Scientist: How does a small helical protein hold a patch where greasy side chains lie among polar groups and exposed backbone? It has to cover the former without stranding the latter. The target is a Rieske domain-containing protein from a Bacteroidales bacterium, and the binder has 87 residues.

Target: MKTKTTFLLILFVMLSACGNYRSSIPDVPVYVQRHLASINCLFPGNVWSITSPRLASDACGYAGILLVCAFDGQYYAFDMACPHEAQPSKRIDLPDESLNATCPHCGEVYNLSFGLGTPSLGICDEPLRRYRCTLSPDGNITVHR

Starting binder: DDEFVEEFKKAKTPEEMREVAERLLKELEKEYEKGGFPIPPLARLRSMFDALPDKEAKEAFVEQVAKEIRKMRKKYAAAKRRKKKAS

Here is the predicted structure of the unmutated complex.
Amino acid sequence: MKTKTTFLLILFVMLSACGNYRSSIPDVPVYVQRHLASINCLFPGNVWSITSPRLASDACGYAGILLVCAFDGQYYAFDMACPHEAQPSKRIDLPDESLNATCPHCGEVYNLSFGLGTPSLGICDEPLRRYRCTLSPDGNITVHR
Amino acid sequence: DDEFVEEFKKAKTPEEMREVAERLLKELEKEYEKGGFPIPPLARLRSMFDALPDKEAKEAFVEQVAKEIRKMRKKYAAAKRRKKKAS
Repeated sequence: MKTKTTFLLILFVMLSACGNYRSSIPDVPVYVQRHLASINCLFPGNVWSITSPRLASDACGYAGILLVCAFDGQYYAFDMACPHEAQPSKRIDLPDESLNATCPHCGEVYNLSFGLGTPSLGICDEPLRRYRCTLSPDGNITVHR
Repeated sequence: DDEFVEEFKKAKTPEEMREVAERLLKELEKEYEKGGFPIPPLARLRSMFDALPDKEAKEAFVEQVAKEIRKMRKKYAAAKRRKKKAS
């Protein structure tokens, strides 16, 4: 029966196409390293952001980096550029207590609750650009491409 | 919570620091359970504390955990007041 196999292939392609590697946000240098306790980002709902370098090694992406400890207790990082606006000066606001981040320019609301960064209103058709997080046993987190 | 931070500042040995941190993490677990929130990853938190390089860094960690305990207590108290008002 080829129908179920075809459906699985279409679903896989759709999920891959919705991945972050085909972003409206340019691929630019990303590197920040911080200790989670130093940036108040130990617990679910905590967020931290940086929009300009503070250390010599900092590379803050296109519009800045937003780090989130999501409600699953995992760490996710996003470029702060609204993908609908796609300009380095057009940042999402910091998320609220429910981890919803609003773009004040187009009005889109991005859901960060479980690290997906998906638009919820249909104004934008793509999620926030995600970056990788590497957490060391000593509590240092590195945000990188 | 503030008491844990002050007790931690007075700790003079690694064993004393770890003992205070462990009691604090147990209190955190209790507050999460009381409020019905997902239990925090205590093993990860212990590993982070143990791996921190000095007392100053460990103290910053302790302060963050104490702050979280206060936050959880406030959430529980607020939820209890809303339930009482609604009844």

Colleague: Every structure here is computed, and so is every verdict on whether binding rises, falls or holds. At the start, binder Leu28, Leu45, Val65 and Glu68 surround target Phe43, while binder Met48, Phe61 and Gln64 meet target Leu42. Each trial changes the binder and is compared with the working design, the best so far.

Scientist: Glu68, in helix 4, rests against target Phe43. Is binding impaired by E68D?

Colleague: No, it's predicted to be preserved, and the working design stays. The shorter Asp still reaches the ring. Binder Pro38 and Pro41 pick up target Phe71 and Pro44, respectively, and binder Met48 trades target Leu42 for Leu135, with no net benefit.

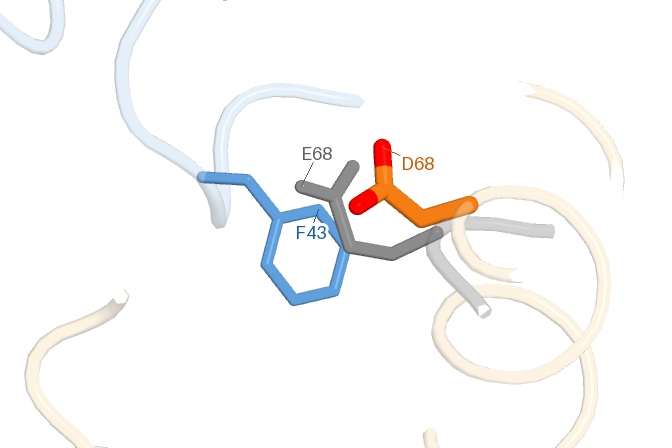
E68D beside target Phe43, with the old side chain gray, the new one orange and the target's residues blue. Here and below, any dashes link polar atoms that lie close in one sampled model; only those that persist from model to model count as bonds in the text.

Scientist: Ser47, in helix 3, grazes target Pro137. Would the S47N variant lose its grip?

Colleague: No, its modelled grip is about the same, so Ser stays. Asn brushes target Pro137 and Asp138, probably too lightly to matter.

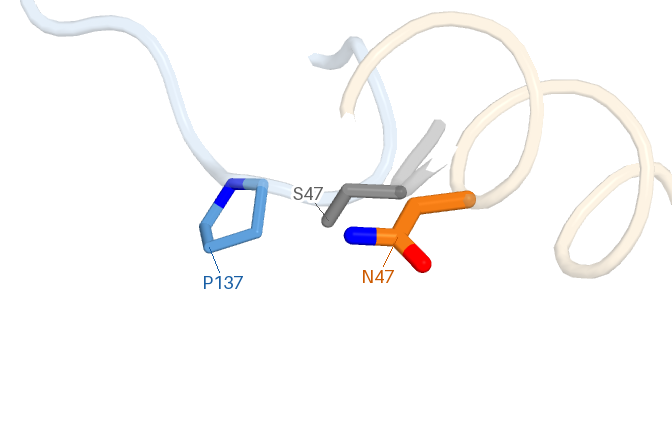
S47N with target Pro137.

Scientist: Lys71, in helix 4, only skims target Pro44. Quick check on K71M: gain, loss or wash?

Colleague: A large predicted loss, with no reliable placement of the binder. Met removes a positive charge, but so faint a contact doesn't explain the size of the drop.

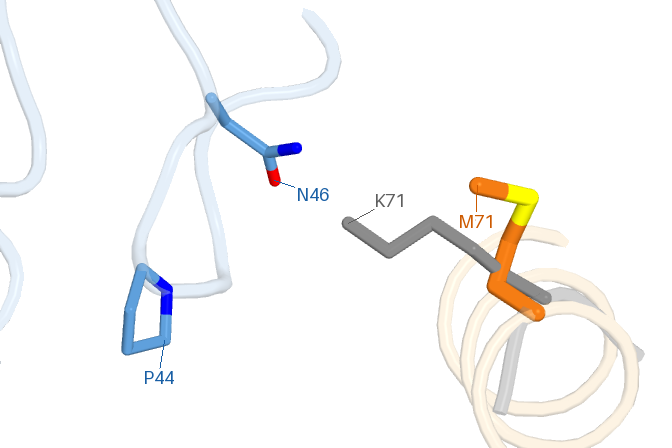
K71M with target Pro44 and Asn46.

Scientist: Gln64, in helix 4, hydrogen-bonds to target Asn40 and lies against it and Leu42. Binder Glu68 touches target Phe43. Do Q64T and E68L together impair binding?

Colleague: Yes, severely in the prediction, and no convincing complex emerges. Thr may be too short to replace the amide's hydrogen bond, though either change could be responsible.

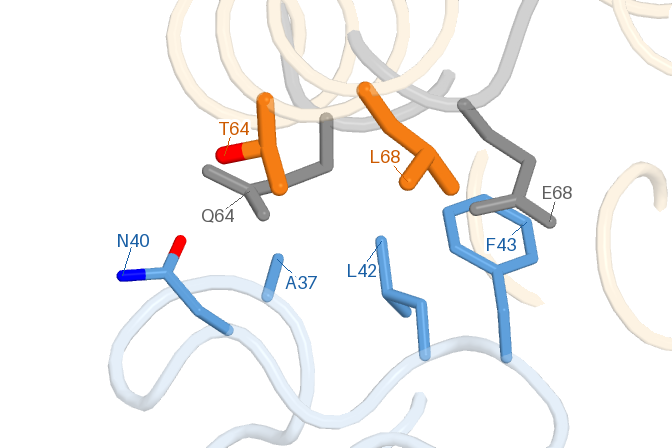
Q64T and E68L with target Ala37, Asn40, Leu42 and Phe43.

Scientist: Take Gln64 again, with its bond to target Asn40, and Lys71, near target Pro44. Would Q64M with K71L loosen the grip?

Colleague: Yes, it's expected to loosen. Met64 lies against target Ala37, Asn40 and Leu42 but makes no hydrogen bond, and Leu71 finds no lasting partner. Nonpolar contact may be a poor substitute for that bond, but the charge at 71 goes too.

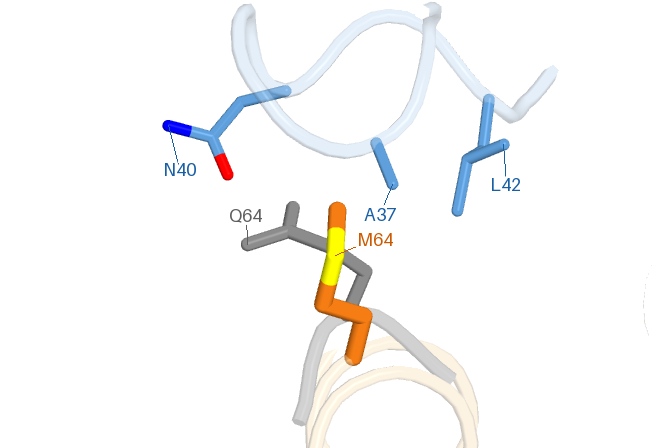
Q64M with target Ala37, Asn40 and Leu42.

Scientist: Leu45, in helix 3, touches target Phe43, and Phe61, in helix 4, covers target Leu42. Is L45M with F61K a gain, loss or wash?

Colleague: A heavy computed loss, leaving the binding position uncertain. Putting a charge where a ring covered a leucine is plausibly costly, although Met45 may contribute.

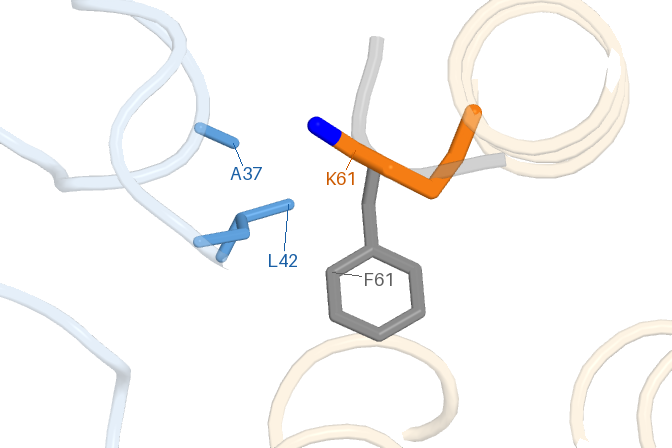
F61K with target Ala37 and Leu42.

Scientist: Met48, in helix 3, contacts target Leu36, Leu42 and Gly139, while Gln64 bonds to target Asn40. Is binding hurt by M48R with Q64S?

Colleague: Yes, it's predicted to be much weaker, with no dependable docking. Arg brings a charge into nonpolar surroundings and Ser has little reach, so both are suspects.

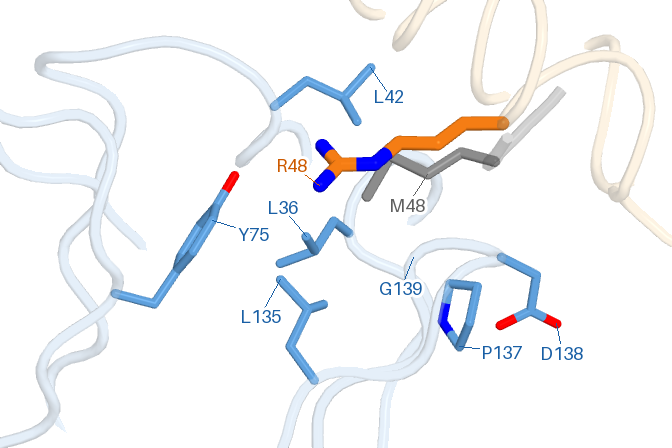
M48R with target Leu36, Leu42, Tyr75, Leu135, Pro137, Asp138 and Gly139.

Scientist: Arg44, in helix 3, leans on target Leu135, and Lys71 skims target Pro44. Would R44K with K71R lose grip?

Colleague: Yes, the modelled grip slackens. Lys44 has no consistent contact, and Arg71 still only brushes target Pro44. Both charges are retained, so arginine's length and flat tip may matter at binder position 44.

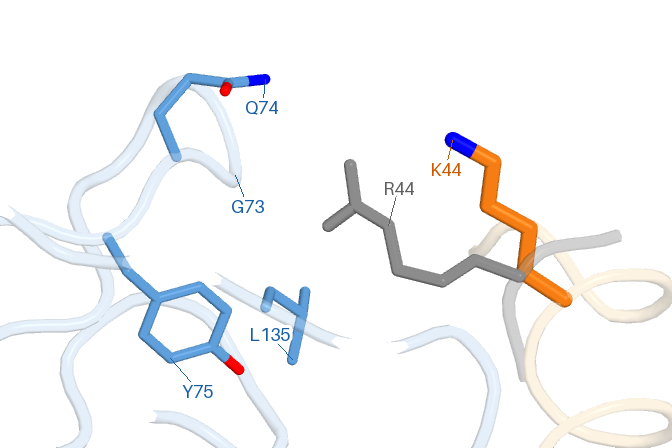
R44K with target Gly73, Gln74, Tyr75 and Leu135.

Scientist: Tyr32, in helix 2, lightly touches target Phe43 and Pro44, and Leu45 sits against that same Phe43. How does Y32I with L45I come out?

Colleague: As a predicted loss. Ile32 falls out of contact, while Ile45 keeps target Phe43. Binder Pro38 and Pro40 gain target Phe71 and Pro44, respectively, and binder Met48 shifts from target Leu42 to Leu135. The new shapes may reseat the binder less favorably, but their effects can't be separated.

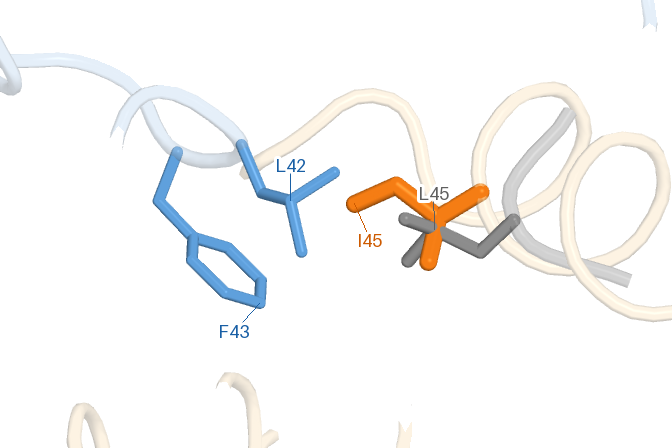
L45I with target Leu42 and Phe43.

Scientist: Leu52, in a loop, lies against target His35, and Glu68 against target Phe43. Is binding impaired by L52M with E68D?

Colleague: Yes, greatly in the calculation, and the binder has no clear resting place. E68D alone was tolerated, which points to Met52 or the combination. Leucine's compact branch may fit better than a flexible chain.

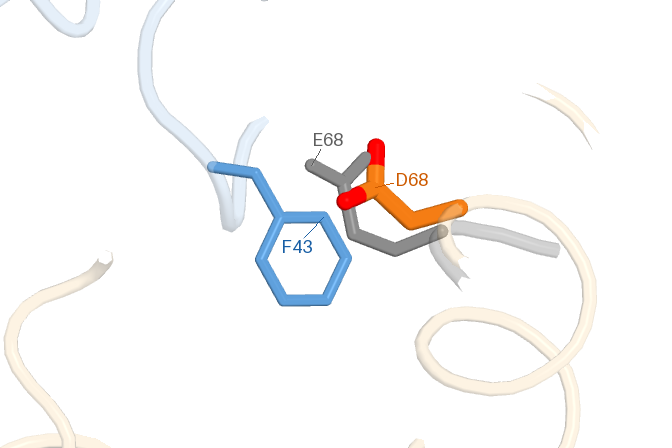
E68D with target Phe43.

Scientist: Back to Gln64, bonded to target Asn40, and Glu68, on target Phe43. Would Q64I with E68T hold less tightly?

Colleague: Yes, a looser hold is predicted. Ile64 keeps target Leu42 but loses Asn40, and Thr68 keeps target Phe43. Binder Met48 moves from target Leu42 to Leu135, and binder Lys75 forms a salt bridge with target Glu97. That bridge may not repay the missing hydrogen bond, though Thr68 could also be at fault.

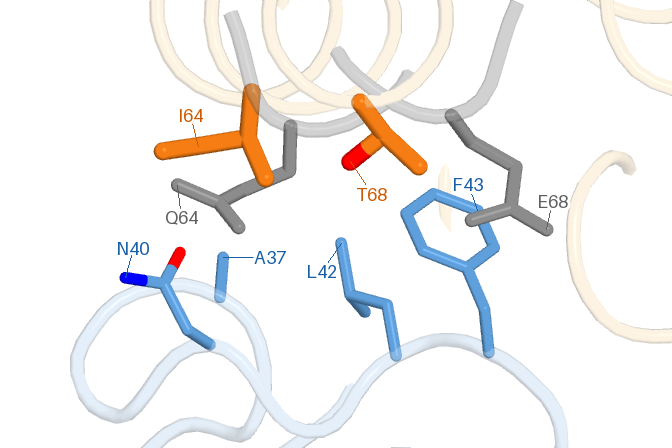
Q64I and E68T with target Ala37, Asn40, Leu42 and Phe43.

Scientist: Leu52 meets target His35, and Glu68 meets target Phe43. Gain, loss or wash for L52M with E68I?

Colleague: A large computed loss, without a trustworthy arrangement. Both pairs containing Met52 fare badly, which adds to the suspicion, but it hasn't been tried alone.

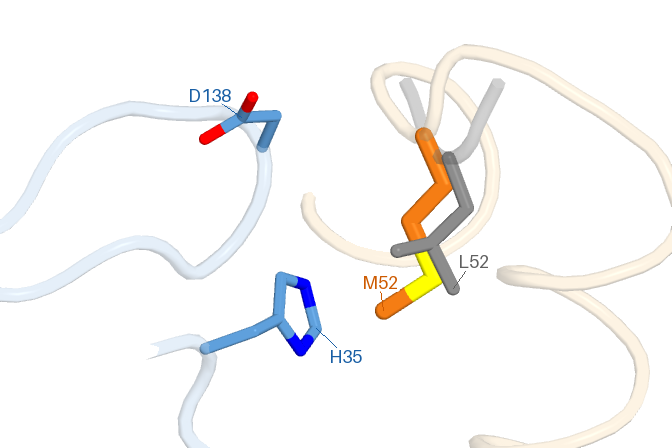
L52M with target His35 and Asp138.

Scientist: Leu52 rests on target His35, and Phe61 on target Leu42. Does L52V with F61S impair binding?

Colleague: Yes, it's predicted to weaken. Val52 no longer holds a contact, and Ser61 merely grazes target Ala37. Both are smaller, so they likely leave target surface uncovered.

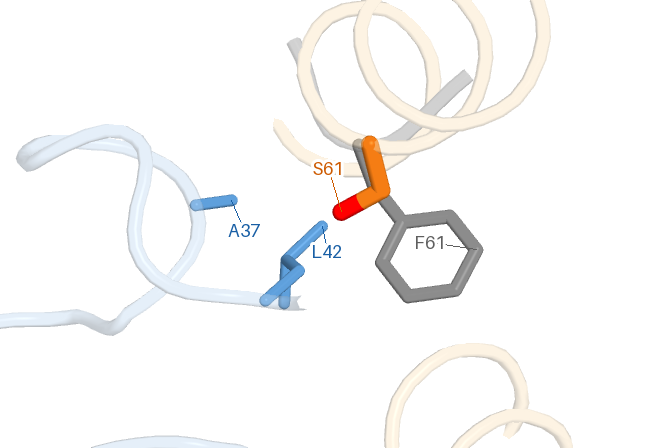
F61S with target Ala37 and Leu42.

Scientist: Met48 spans target Leu36, Leu42 and Gly139. If the M48I variant were made, would it lose grip?

Colleague: No, its predicted grip tightens greatly, and it becomes the working design. Of those partners, Ile keeps only Gly139. However, binder Leu45 now reaches target Leu42, and binder Ser47 hydrogen-bonds to the backbone of target Pro137. A shorter, stiffer nonpolar side chain may let helix 3 settle more snugly, so its neighbors benefit.

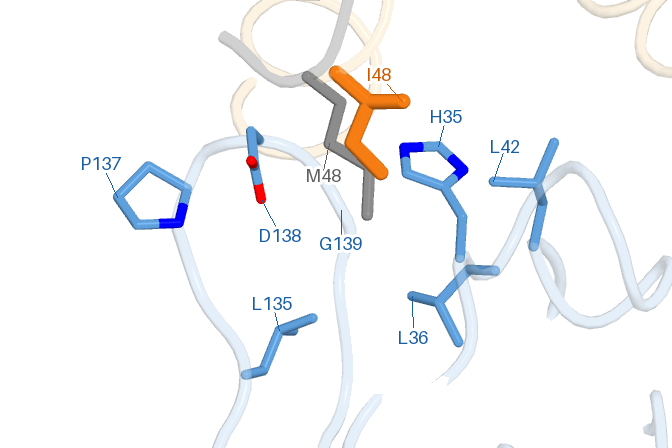
M48I with target His35, Leu36, Leu42, Leu135, Pro137, Asp138 and Gly139.

Scientist: With Ile48 in place, Lys74 in helix 4 has no regular target partner. Is K74E a gain, loss or wash?

Colleague: A predicted wash, so Lys stays. Glu finds no partner either, which probably explains why reversing the charge matters so little.

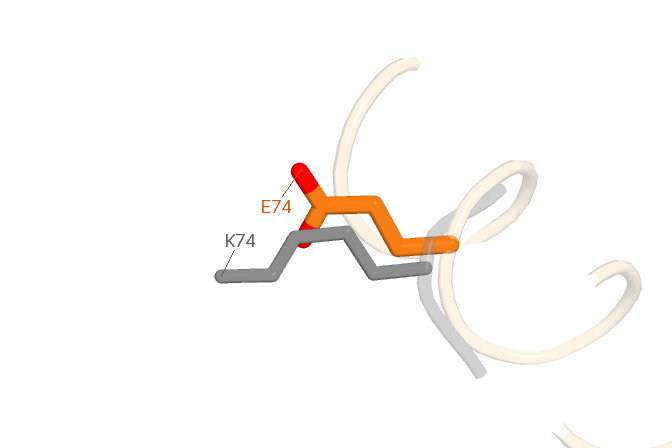
K74E, with no target residue close enough to be drawn.

Scientist: Lys71 now brushes target Asn46. Is binding impaired by K71Y?

Colleague: No, it's preserved in the model, and the working design is unchanged. Tyr just grazes target Glu97. A positive charge therefore seems dispensable in this design. Met fared badly here before Ile48 was present, and the contacts don't explain the difference.

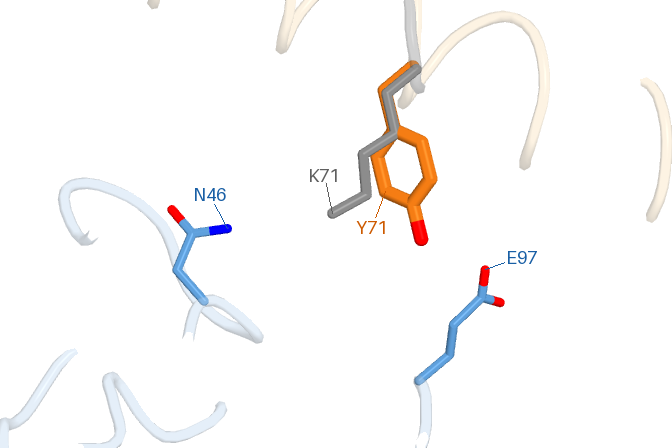
K71Y with target Asn46 and Glu97.

Scientist: Glu68 still lies on target Phe43. Would the E68N variant lose grip?

Colleague: Yes, its grip is expected to loosen. Asn keeps the ring contact, and the bridge from binder Lys75 to target Glu97 appears. Neither accounts for the loss, and the similarly sized Asp was tolerated in the starting design.

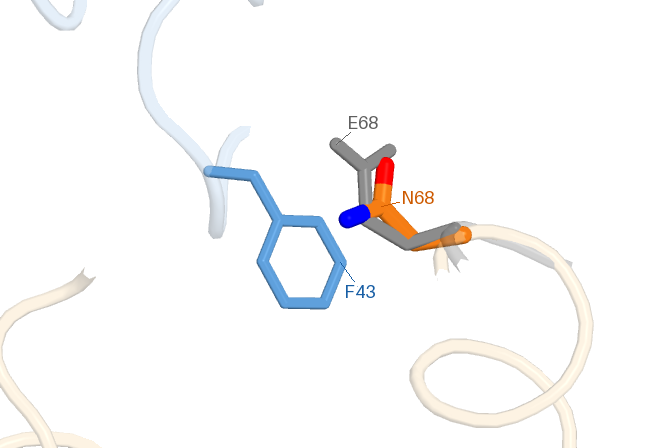
E68N with target Phe43.

Scientist: Consider Glu68, against target Phe43, and Ala86, in the binder's tail with no stable target contact. Gain, loss or wash for E68R with A86G?

Colleague: A predicted gain, and both changes enter the working design. Arg68 lies against target Phe43 and hydrogen-bonds to the backbone of target Pro44, while Gly86 stays unengaged. Binder Pro38 gains target Pro44, binder Pro40 gains target Phe43, and binder Lys71 bridges to target Glu97. Binder Leu45 loses target Leu42 and Phe43. Arginine's long stem can cover a ring while its tip reaches a carbonyl, making it the likelier cause, though the two changes aren't tested separately.

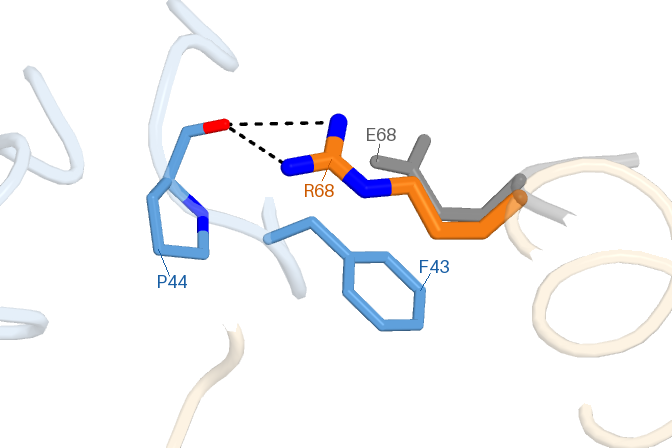
E68R with target Phe43 and Pro44.

Scientist: Which design comes out best overall?

Colleague: The one carrying M48I, E68R and A86G. It has a confidently modelled interface and is predicted to bind far better than the start.

Final binder: DDEFVEEFKKAKTPEEMREVAERLLKELEKEYEKGGFPIPPLARLRSIFDALPDKEAKEAFVEQVAKRIRKMRKKYAAAKRRKKKGS

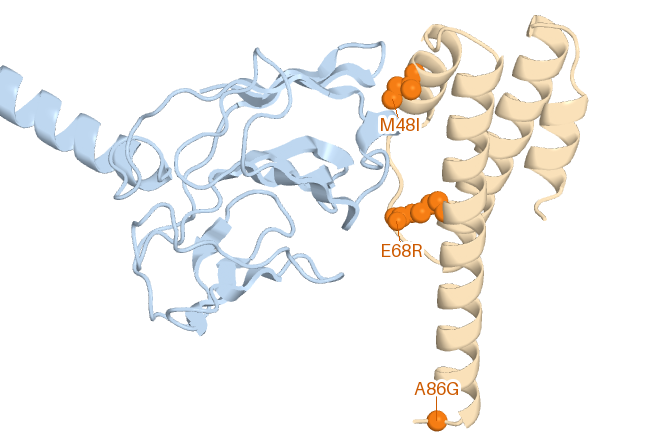
The whole final complex, with the target pale blue, the binder pale orange and side chains that differ from the start as orange spheres.

Scientist: So what does this target want from a binder?

Colleague: The predictions favor nonpolar cover for target Leu42 and Phe43, with polar links around it. Binder Phe61 and Gln64 cover the leucine, and binder Leu28, Pro40, Val65 and Arg68 surround the phenylalanine. The clearest preference is for compact, branched Ile at binder position 48, against target Gly139, with binder Ala51 nearby on target Asp138.

They also favor side chains that can bond to the target's backbone. In the final model, binder Arg44 reaches target Gly73, binder Ser47 target Pro137, binder Gln64 target Ala37, and binder Arg68 target Pro44. Binder Lys71 and Lys75 pair with target Glu97, although the Lys75 bridge also appears in variants predicted to be weaker.

On the binder, the predictions argue against Met at 71 and, less firmly because these changes came in pairs, against replacing Arg44, Leu52 or Gln64, charging 48 or 61, or shrinking Phe61. Extra contact alone is a poor guide, since the largest predicted gain comes from a residue that touches less of the target while its neighbors touch more.